The target is a VapC family toxin of a type II toxin-antitoxin system from Alphaproteobacteria.

Target sequence: MYFDGTTLITLLADPDRAAAALVGAHRRFTSPLAVIEVLAARPDAGVTEFLDAQGIELRDMPPAHRLVEFAQAEGGADVGRLLHGACAAYYEAEVFVLPPQV

Starting minibinder: MLSKIERALKSRKEFEEKLQDVFDRNVERALENGVIDYEEIEEGFDDLFESFGFKESDDDDIKNELIEQLKEAYIALVKYKVKKDR

Predicted complex (target, then binder):
Amino acid sequence: MYFDGTTLITLLADPDRAAAALVGAHRRFTSPLAVIEVLAARPDAGVTEFLDAQGIELRDMPPAHRLVEFAQAEGGADVGRLLHGACAAYYEAEVFVLPPQV
Amino acid sequence: MLSKIERALKSRKEFEEKLQDVFDRNVERALENGVIDYEEIEEGFDDLFESFGFKESDDDDIKNELIEQLKEAYIALVKYKVKKDR
């Protein structure tokens, strides 16, 4: 499952929610884009330690030709969303969706 | 309270929006000039990263690698967009 920057920020801010929400989440990974978004938002968050503690792998961005292929297929002007989608698609993963907080 | 999460998500959105602005400006300039100037493109992204405090990551090989991978990804899409929109 692919974890985007919004999800990582939310889980970092709420450890009890993170522990509950990650039960049953398999093959957890994220990307350089997501990590840099976390650090831009929360420079002192200890994101590396969080990834290790939660078993979330940091994988490489897809190679340039695969990013272009994904962009051609998906279209759109929002490059950030496109890159997150390309990361999930390149590794054949679903995007993790955090359950709504009640 | 929700203000910590809300502020962090607002900061992430601001970063995303500024990255998009740099991307759009780089594409626009390349189309106007008829040539892709890689140094100018990299400078634009580097200035943005510096404004978010990333220049001090020279001591952090992991952060530097992530930034380089992210720049390469954005540059690949600048090139694609310029060629598509010509």

Every structure and every effect on binding described here is a computed prediction, not a measurement.

The first mutant carries Phe54Lys in a binder loop and Ile67Phe in helix 3, and its predicted binding is weaker. Phe54 rests on target Ile36, Leu39 and Ala40, whereas lysine finds no stable partner, and Phe67 only grazes target Ile36. A charged side chain probably suits this nonpolar patch poorly. The starting design remains the template, the best design so far and the base for the next mutant.

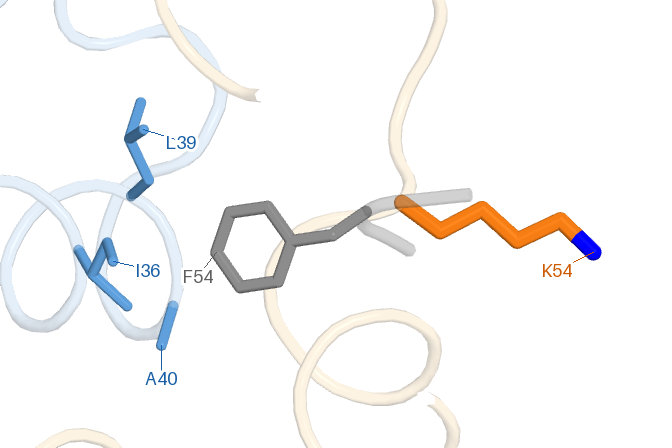
Phe54Lys beside target Ile36, Leu39 and Ala40, with the old side chain gray, the new one orange and target residues blue. Each close-up shows one of several predicted models, with close polar atoms joined by dashes; only those that persist from model to model count as bonds in the text.

Phe54Tyr, together with Lys63Ala, Leu70Met and Ala73Glu in helix 3, is predicted to diminish binding greatly. Tyr54 gives up most of the nonpolar patch, and Ala63 hardly reaches target Leu39. Met70 spreads over more of the target than leucine does, but Glu73 puts a carboxylate against target Met61 and Leu67, which offer no countercharge. These costs may outweigh the extra packing.

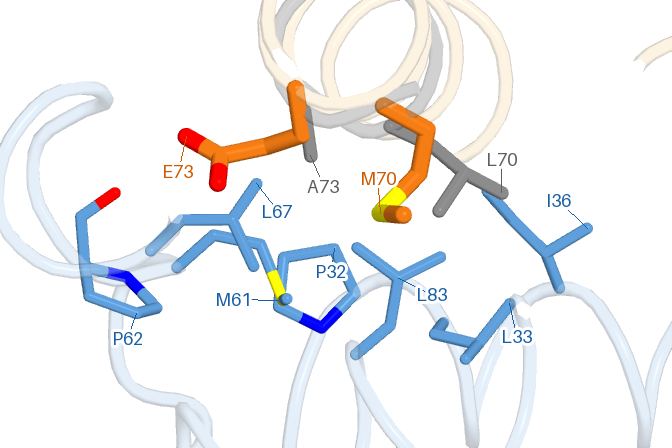
Leu70Met and Ala73Glu among target Pro32, Leu33, Ile36, Met61, Leu67 and Leu83.

With Gln69Phe and Leu70Ile, neighbours in helix 3, predicted binding is weaker. Gln69 hydrogen-bonds to target Asp60 and the backbone of target Met61. Phenylalanine covers the same spot but cannot make either bond. Since Ile70 keeps leucine's contacts with target Leu33 and Ile36, the missing hydrogen bonds are the likelier cause.

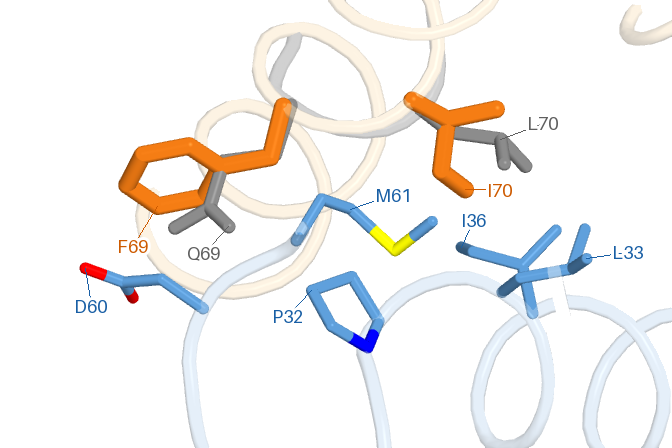
Gln69Phe and Leu70Ile near target Pro32, Leu33, Ile36, Asp60 and Met61.

Combining Ala8Ile in helix 1 with Leu70Tyr, Tyr74Thr and Leu77Ile in helix 3 makes predicted binding much weaker. Ile8 adds contacts with target Ile9 and Ala41, but Thr74 scarcely meets target Val79 and Leu83, and Ile77 trades target Leu83 for Val79. Tyr70 brings a bulky ring and a hydroxyl to target Leu33 and Ile36. Threonine and isoleucine branch close to the backbone, which may also make helix 3 less stable.

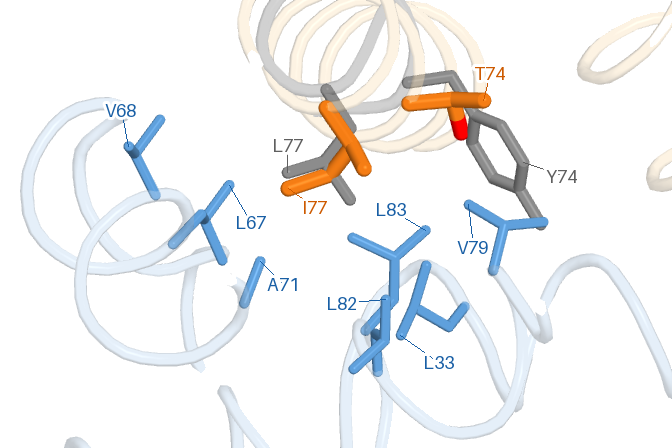
Leu77Ile and Tyr74Thr with target residues including Leu67, Val79, Leu82 and Leu83.

Ser11Thr in helix 1, Asp47Lys in helix 2, Phe54Leu in the loop and Lys81Arg in helix 3 are together predicted to boost binding. Leu54 stays on target Leu39 and Ala40, keeping a nonpolar side chain on a nonpolar surface, and Thr11 retains target Ala41. Lys47 has no lasting target contact, while Arg81 just brushes target Gly76, Ala77 and Val79. Elsewhere, binder Leu77 gains target Leu82, though some other contacts lapse. No single mutation can take the credit, and all four enter the template.

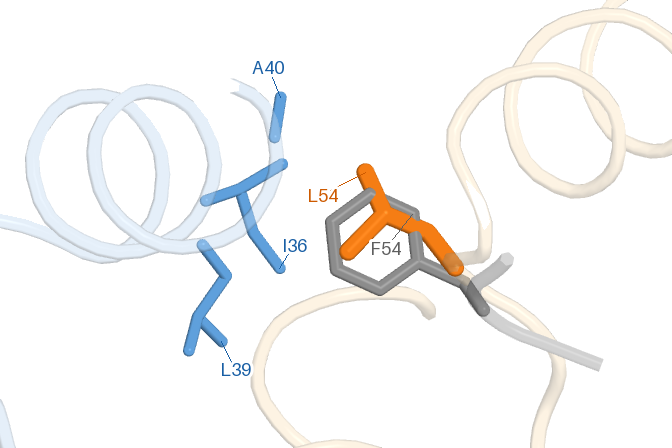
Phe54Leu beside target Ile36, Leu39 and Ala40.

Met1Val at the binder's N-terminus and Phe52Met in helix 2 give weaker predicted binding than this new template. The Phe52 ring lies against target Ala40, a contact that the more flexible methionine does not hold here, and Val1 only skims target Ala13. Binder Tyr74 and Leu77 also lose contacts, so the cost may be spread across the interface.

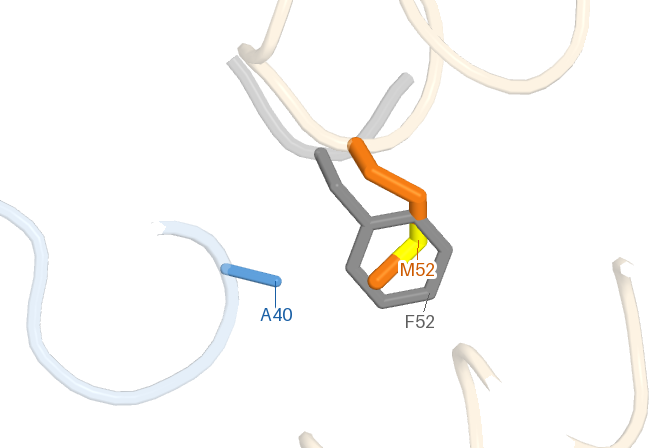
Phe52Met next to target Ala40.

Phe23Tyr in helix 1 and Arg81Tyr in helix 3 are predicted to diminish binding. Tyr23 still leans on target Val79, and Tyr81 gains a hydrogen bond to the backbone of target Gly76. However, binder Tyr74 leaves target Val79 and Leu83, and binder Leu77 leaves target Leu82. A new hydrogen bond may be worth little when its partners could otherwise bond to water.

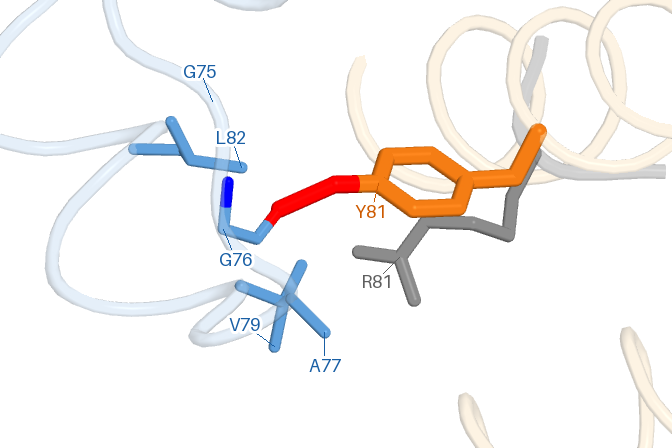
Arg81Tyr near target Gly75, Gly76, Ala77, Val79 and Leu82.

When Ala8Trp and Arg12His in helix 1 join Leu70Tyr and Tyr74Glu, predicted binding is weaker. Arg12 hydrogen-bonds to target Thr6 and forms a salt bridge with target Glu37. Histidine, shorter and mostly neutral, stays against both but offers only a hydrogen bond to the glutamate. Trp8 reaches target Ile9 and Ala13, apparently too little to offset that loss and the polar groups that Tyr70 and Glu74 bring to target Leu33 and Leu83, respectively.

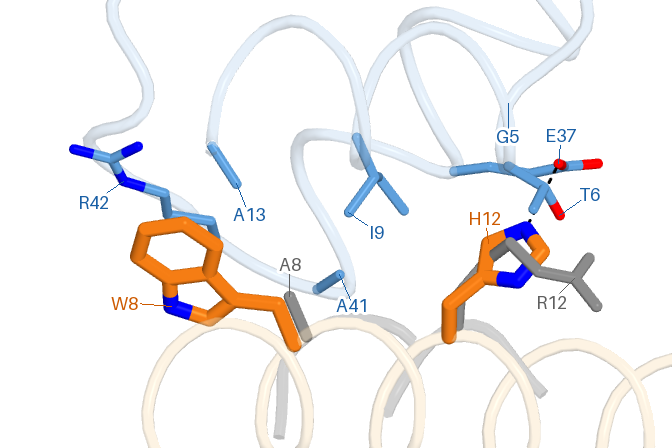
Arg12His and Ala8Trp with target Thr6, Ile9, Ala13, Glu37 and Arg42.

Phe23Lys with Leu70Ile leaves predicted binding about the same. Lys23 still contacts target Val79, presumably through the hydrocarbon part of its side chain, and Ile70 adds target Pro32 to Leu33 and Ile36. Isoleucine thus seems tolerable here, which supports Gln69Phe as the source of the earlier loss. Neither mutation is carried forward.

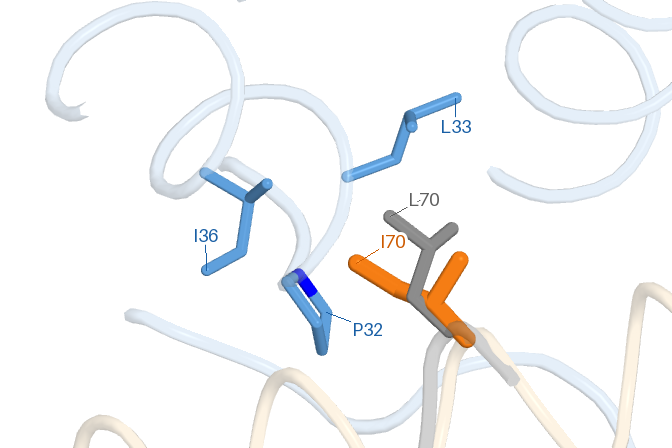
Leu70Ile against target Pro32, Leu33 and Ile36.

A mutant with Arg12Ala, Phe23Trp, Ile67Met and Leu77Ile has far weaker predicted binding. Alanine removes both the salt bridge to target Glu37 and the hydrogen bond to target Thr6, along with most of arginine's packing. Ile77 keeps target Leu83 but lets go of Leu67 and Leu82. Contacts at binder positions 23 and 67 hardly change, so positions 12 and 77 are the main suspects.

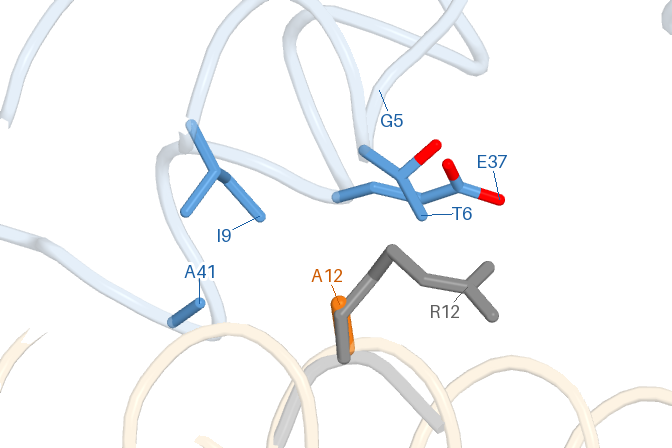
Arg12Ala near target Gly5, Thr6, Ile9, Glu37 and Ala41.

Pairing Phe23Val with Leu70Trp is predicted to diminish binding. The short valine all but loses target Val79, while tryptophan meets the same target Leu33 and Ile36 as leucine despite its much greater size. Too little reach at one position, too much bulk at the other, or both could be responsible.

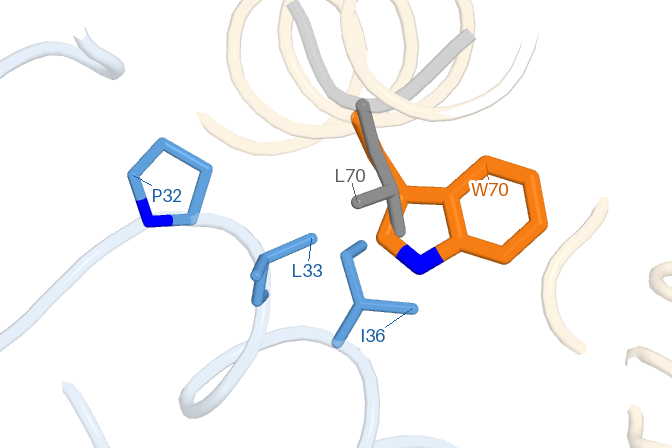
Leu70Trp beside target Pro32, Leu33 and Ile36.

With Tyr74Ile and Tyr80Gln in helix 3, predicted binding is much weaker. Tyr80 lays its ring across target Val68, Ala71 and Gln72, and glutamine replaces that broad contact with a hydrogen bond to the last of these. Ile74 loses target Val79 and Leu83. The binder also shifts on the target, and its Leu66 comes off target Pro32 and Val35, suggesting that one or both rings help seat the helix.

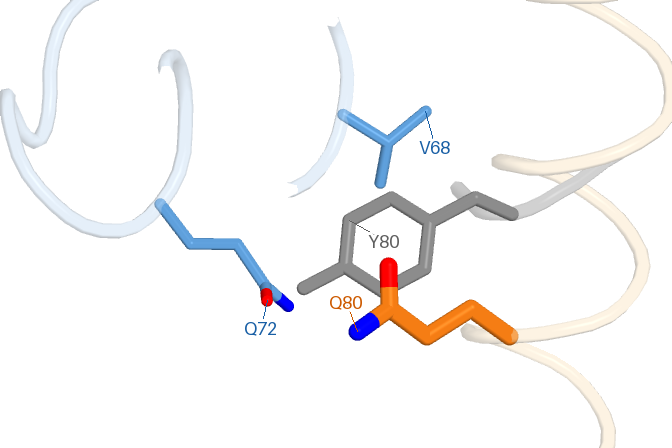
Tyr80Gln near target Val68 and Gln72, with the old binder superimposed on the new pose.

Ile5Ser and Gln20Asn, both in helix 1, make predicted binding stronger. Ser5 largely gives up isoleucine's contact with target Ala13. The shorter amide of Asn20 keeps the hydrogen bond to the backbone of target Val79, drops the one to target Ala77 and settles against target Asp78. Meanwhile binder Leu19 gains target Val79, and binder Phe49 and Leu54 gain target Ile36, although binder Tyr74 loses its contacts. The smaller side chains may allow a better fit, but similar shifts occur in unsuccessful mutants, so the explanation is uncertain. Both mutations join the template.

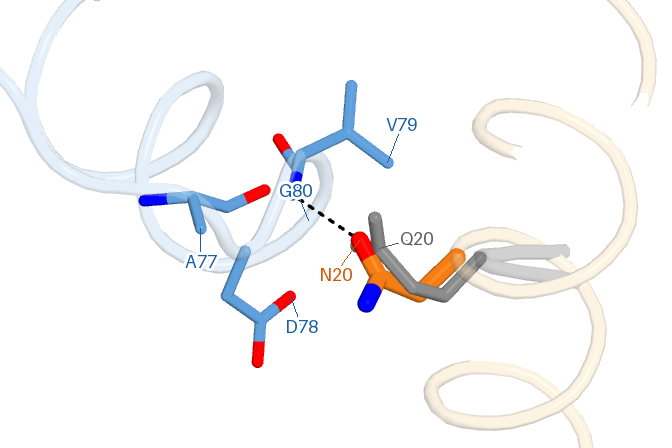
Gln20Asn alongside target Ala77, Asp78, Val79 and Gly80.

On this template, Leu54Ile and Leu70Lys are predicted to diminish binding. Ile54 keeps all of leucine's partners. Lys70 hydrogen-bonds to the backbone of target Leu33 but loses target Pro32 and Met61, and binder Asn20 loses its hydrogen bond. Drawing a charge out of water into a nonpolar site probably costs more than the new bond repays.

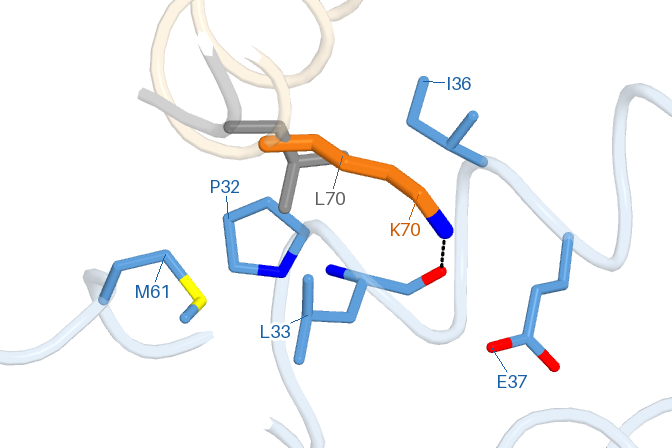
Leu70Lys among target Pro32, Leu33, Ile36, Glu37 and Met61.

Glu16Asn in helix 1 and Ile62Phe in helix 3 have little net effect on predicted binding. Both original residues are marginal to the interface, whereas Asn16 hydrogen-bonds to target Asp78 and Phe62 covers target Val35 and Leu58. Yet binder Phe15, Leu66 and Leu77 each lose a contact, so gains and losses may cancel. The template is unchanged.

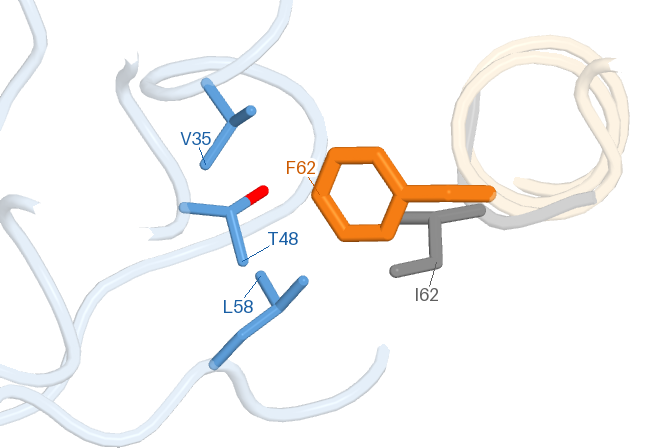
Ile62Phe near target Val35, Thr48 and Leu58.

Leu9Phe in helix 1, with Ile67Asp, Gln69Val and Tyr80Met in helix 3, is predicted to diminish binding sharply. Phe9 adds target Thr10, but Val69 cannot hydrogen-bond to target Asp60 or Met61, and Met80 loses target Ala71. Asp67 gives up a faint contact with target Ile36. Disturbing several parts of helix 3 at once plausibly explains the size of the drop.

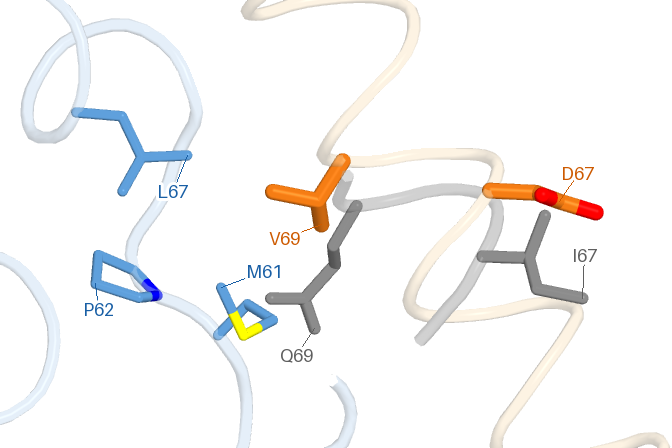
Gln69Val and Ile67Asp near target Met61, Pro62 and Leu67, with the old binder superimposed on the new pose.

Leu9Ile, Phe23Leu, Leu54Ile and Gln69Leu together yield weaker predicted binding. The first two preserve their contacts, and Ile54 loses target Leu39. Leu69 is close to glutamine in size but touches only target Pro32 and forms neither hydrogen bond, again suggesting that the amide matters at this position.

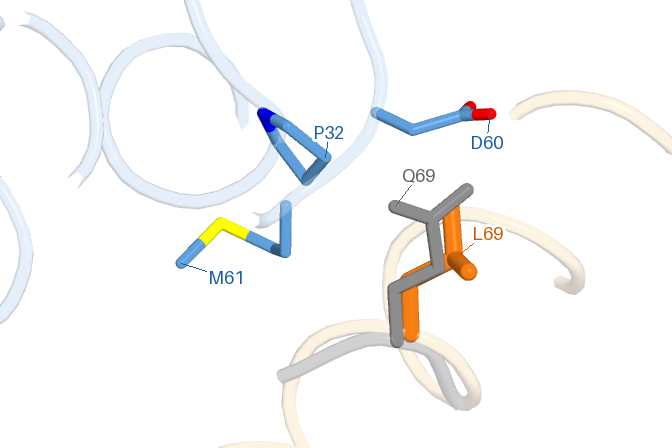
Gln69Leu beside target Pro32, Asp60 and Met61.

For Phe52Met, Leu54Ile, Leu66Asp and Tyr80Ile, predicted binding is far weaker. Leu66, in helix 3, nestles among target Pro32, Val35, Ile36 and Leu58. Aspartate keeps only the proline and sits near target Asp60, where the like charges should repel. Met52 retains target Ala40 this time, but Ile54 is left with only that alanine and Ile80 with only target Val68, so lost packing probably adds to the penalty.

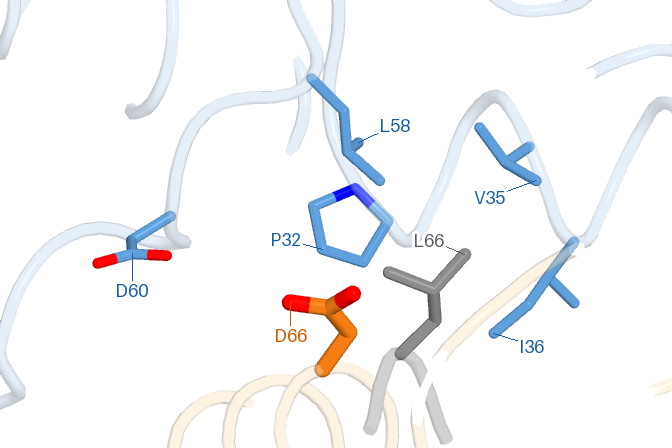
Leu66Asp among target Pro32, Val35, Ile36, Leu58 and Asp60.

The best design overall carries Ile5Ser, Ser11Thr, Gln20Asn, Asp47Lys, Phe54Leu and Lys81Arg, and its predicted binding is stronger than that of the starting design.

Its sequence: MLSKSERALKTRKEFEEKLNDVFDRNVERALENGVIDYEEIEEGFDKLFESFGLKESDDDDIKNELIEQLKEAYIALVKYRVKKDR

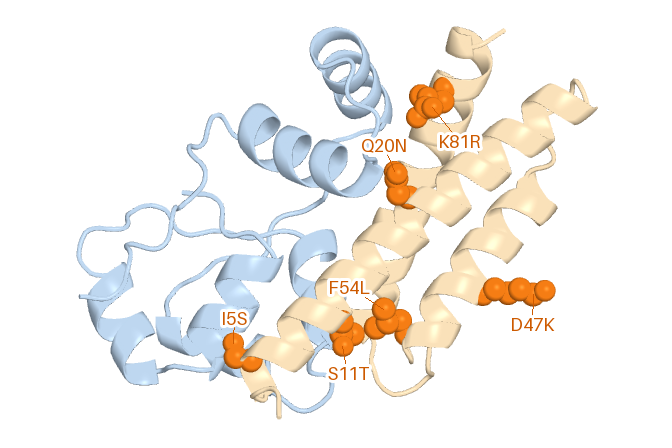
The whole final complex, with the target pale blue, the binder pale orange and side chains that differ from the start as orange spheres.

For this target, the predictions favor broad nonpolar packing secured by a few well-placed polar groups. Because every mutant combines mutations, the preferences at single positions are inferences. In binder helix 1, they point to arginine at 12 for target Glu37 and Thr6, flanked by nonpolar Leu9 and Phe15. Asparagine at 20, bonded to the backbone of target Val79, is favored in company with serine at 5. Binder Phe52 and Leu54 suit the nonpolar surface around target Ala40.

Along binder helix 3, the predictions favor leucine at 66 and leucine or isoleucine at 70 for the patch around target Pro32 and Ile36, and glutamine at 69 for target Asp60 and Met61. They also favor leucine at 77 against target Leu67, Leu82 and Leu83, and tyrosine at 80 across target Val68, Ala71 and Gln72. Binder Tyr74 seems worth keeping even though its contacts come and go.

The changes to avoid, judging by predicted binding, are charges at binder positions 54, 66 and 70, large rings at 70, isoleucine at 77, and any replacement that sacrifices the salt bridge of Arg12, the hydrogen bonds of Gln69 or the ring of Tyr80.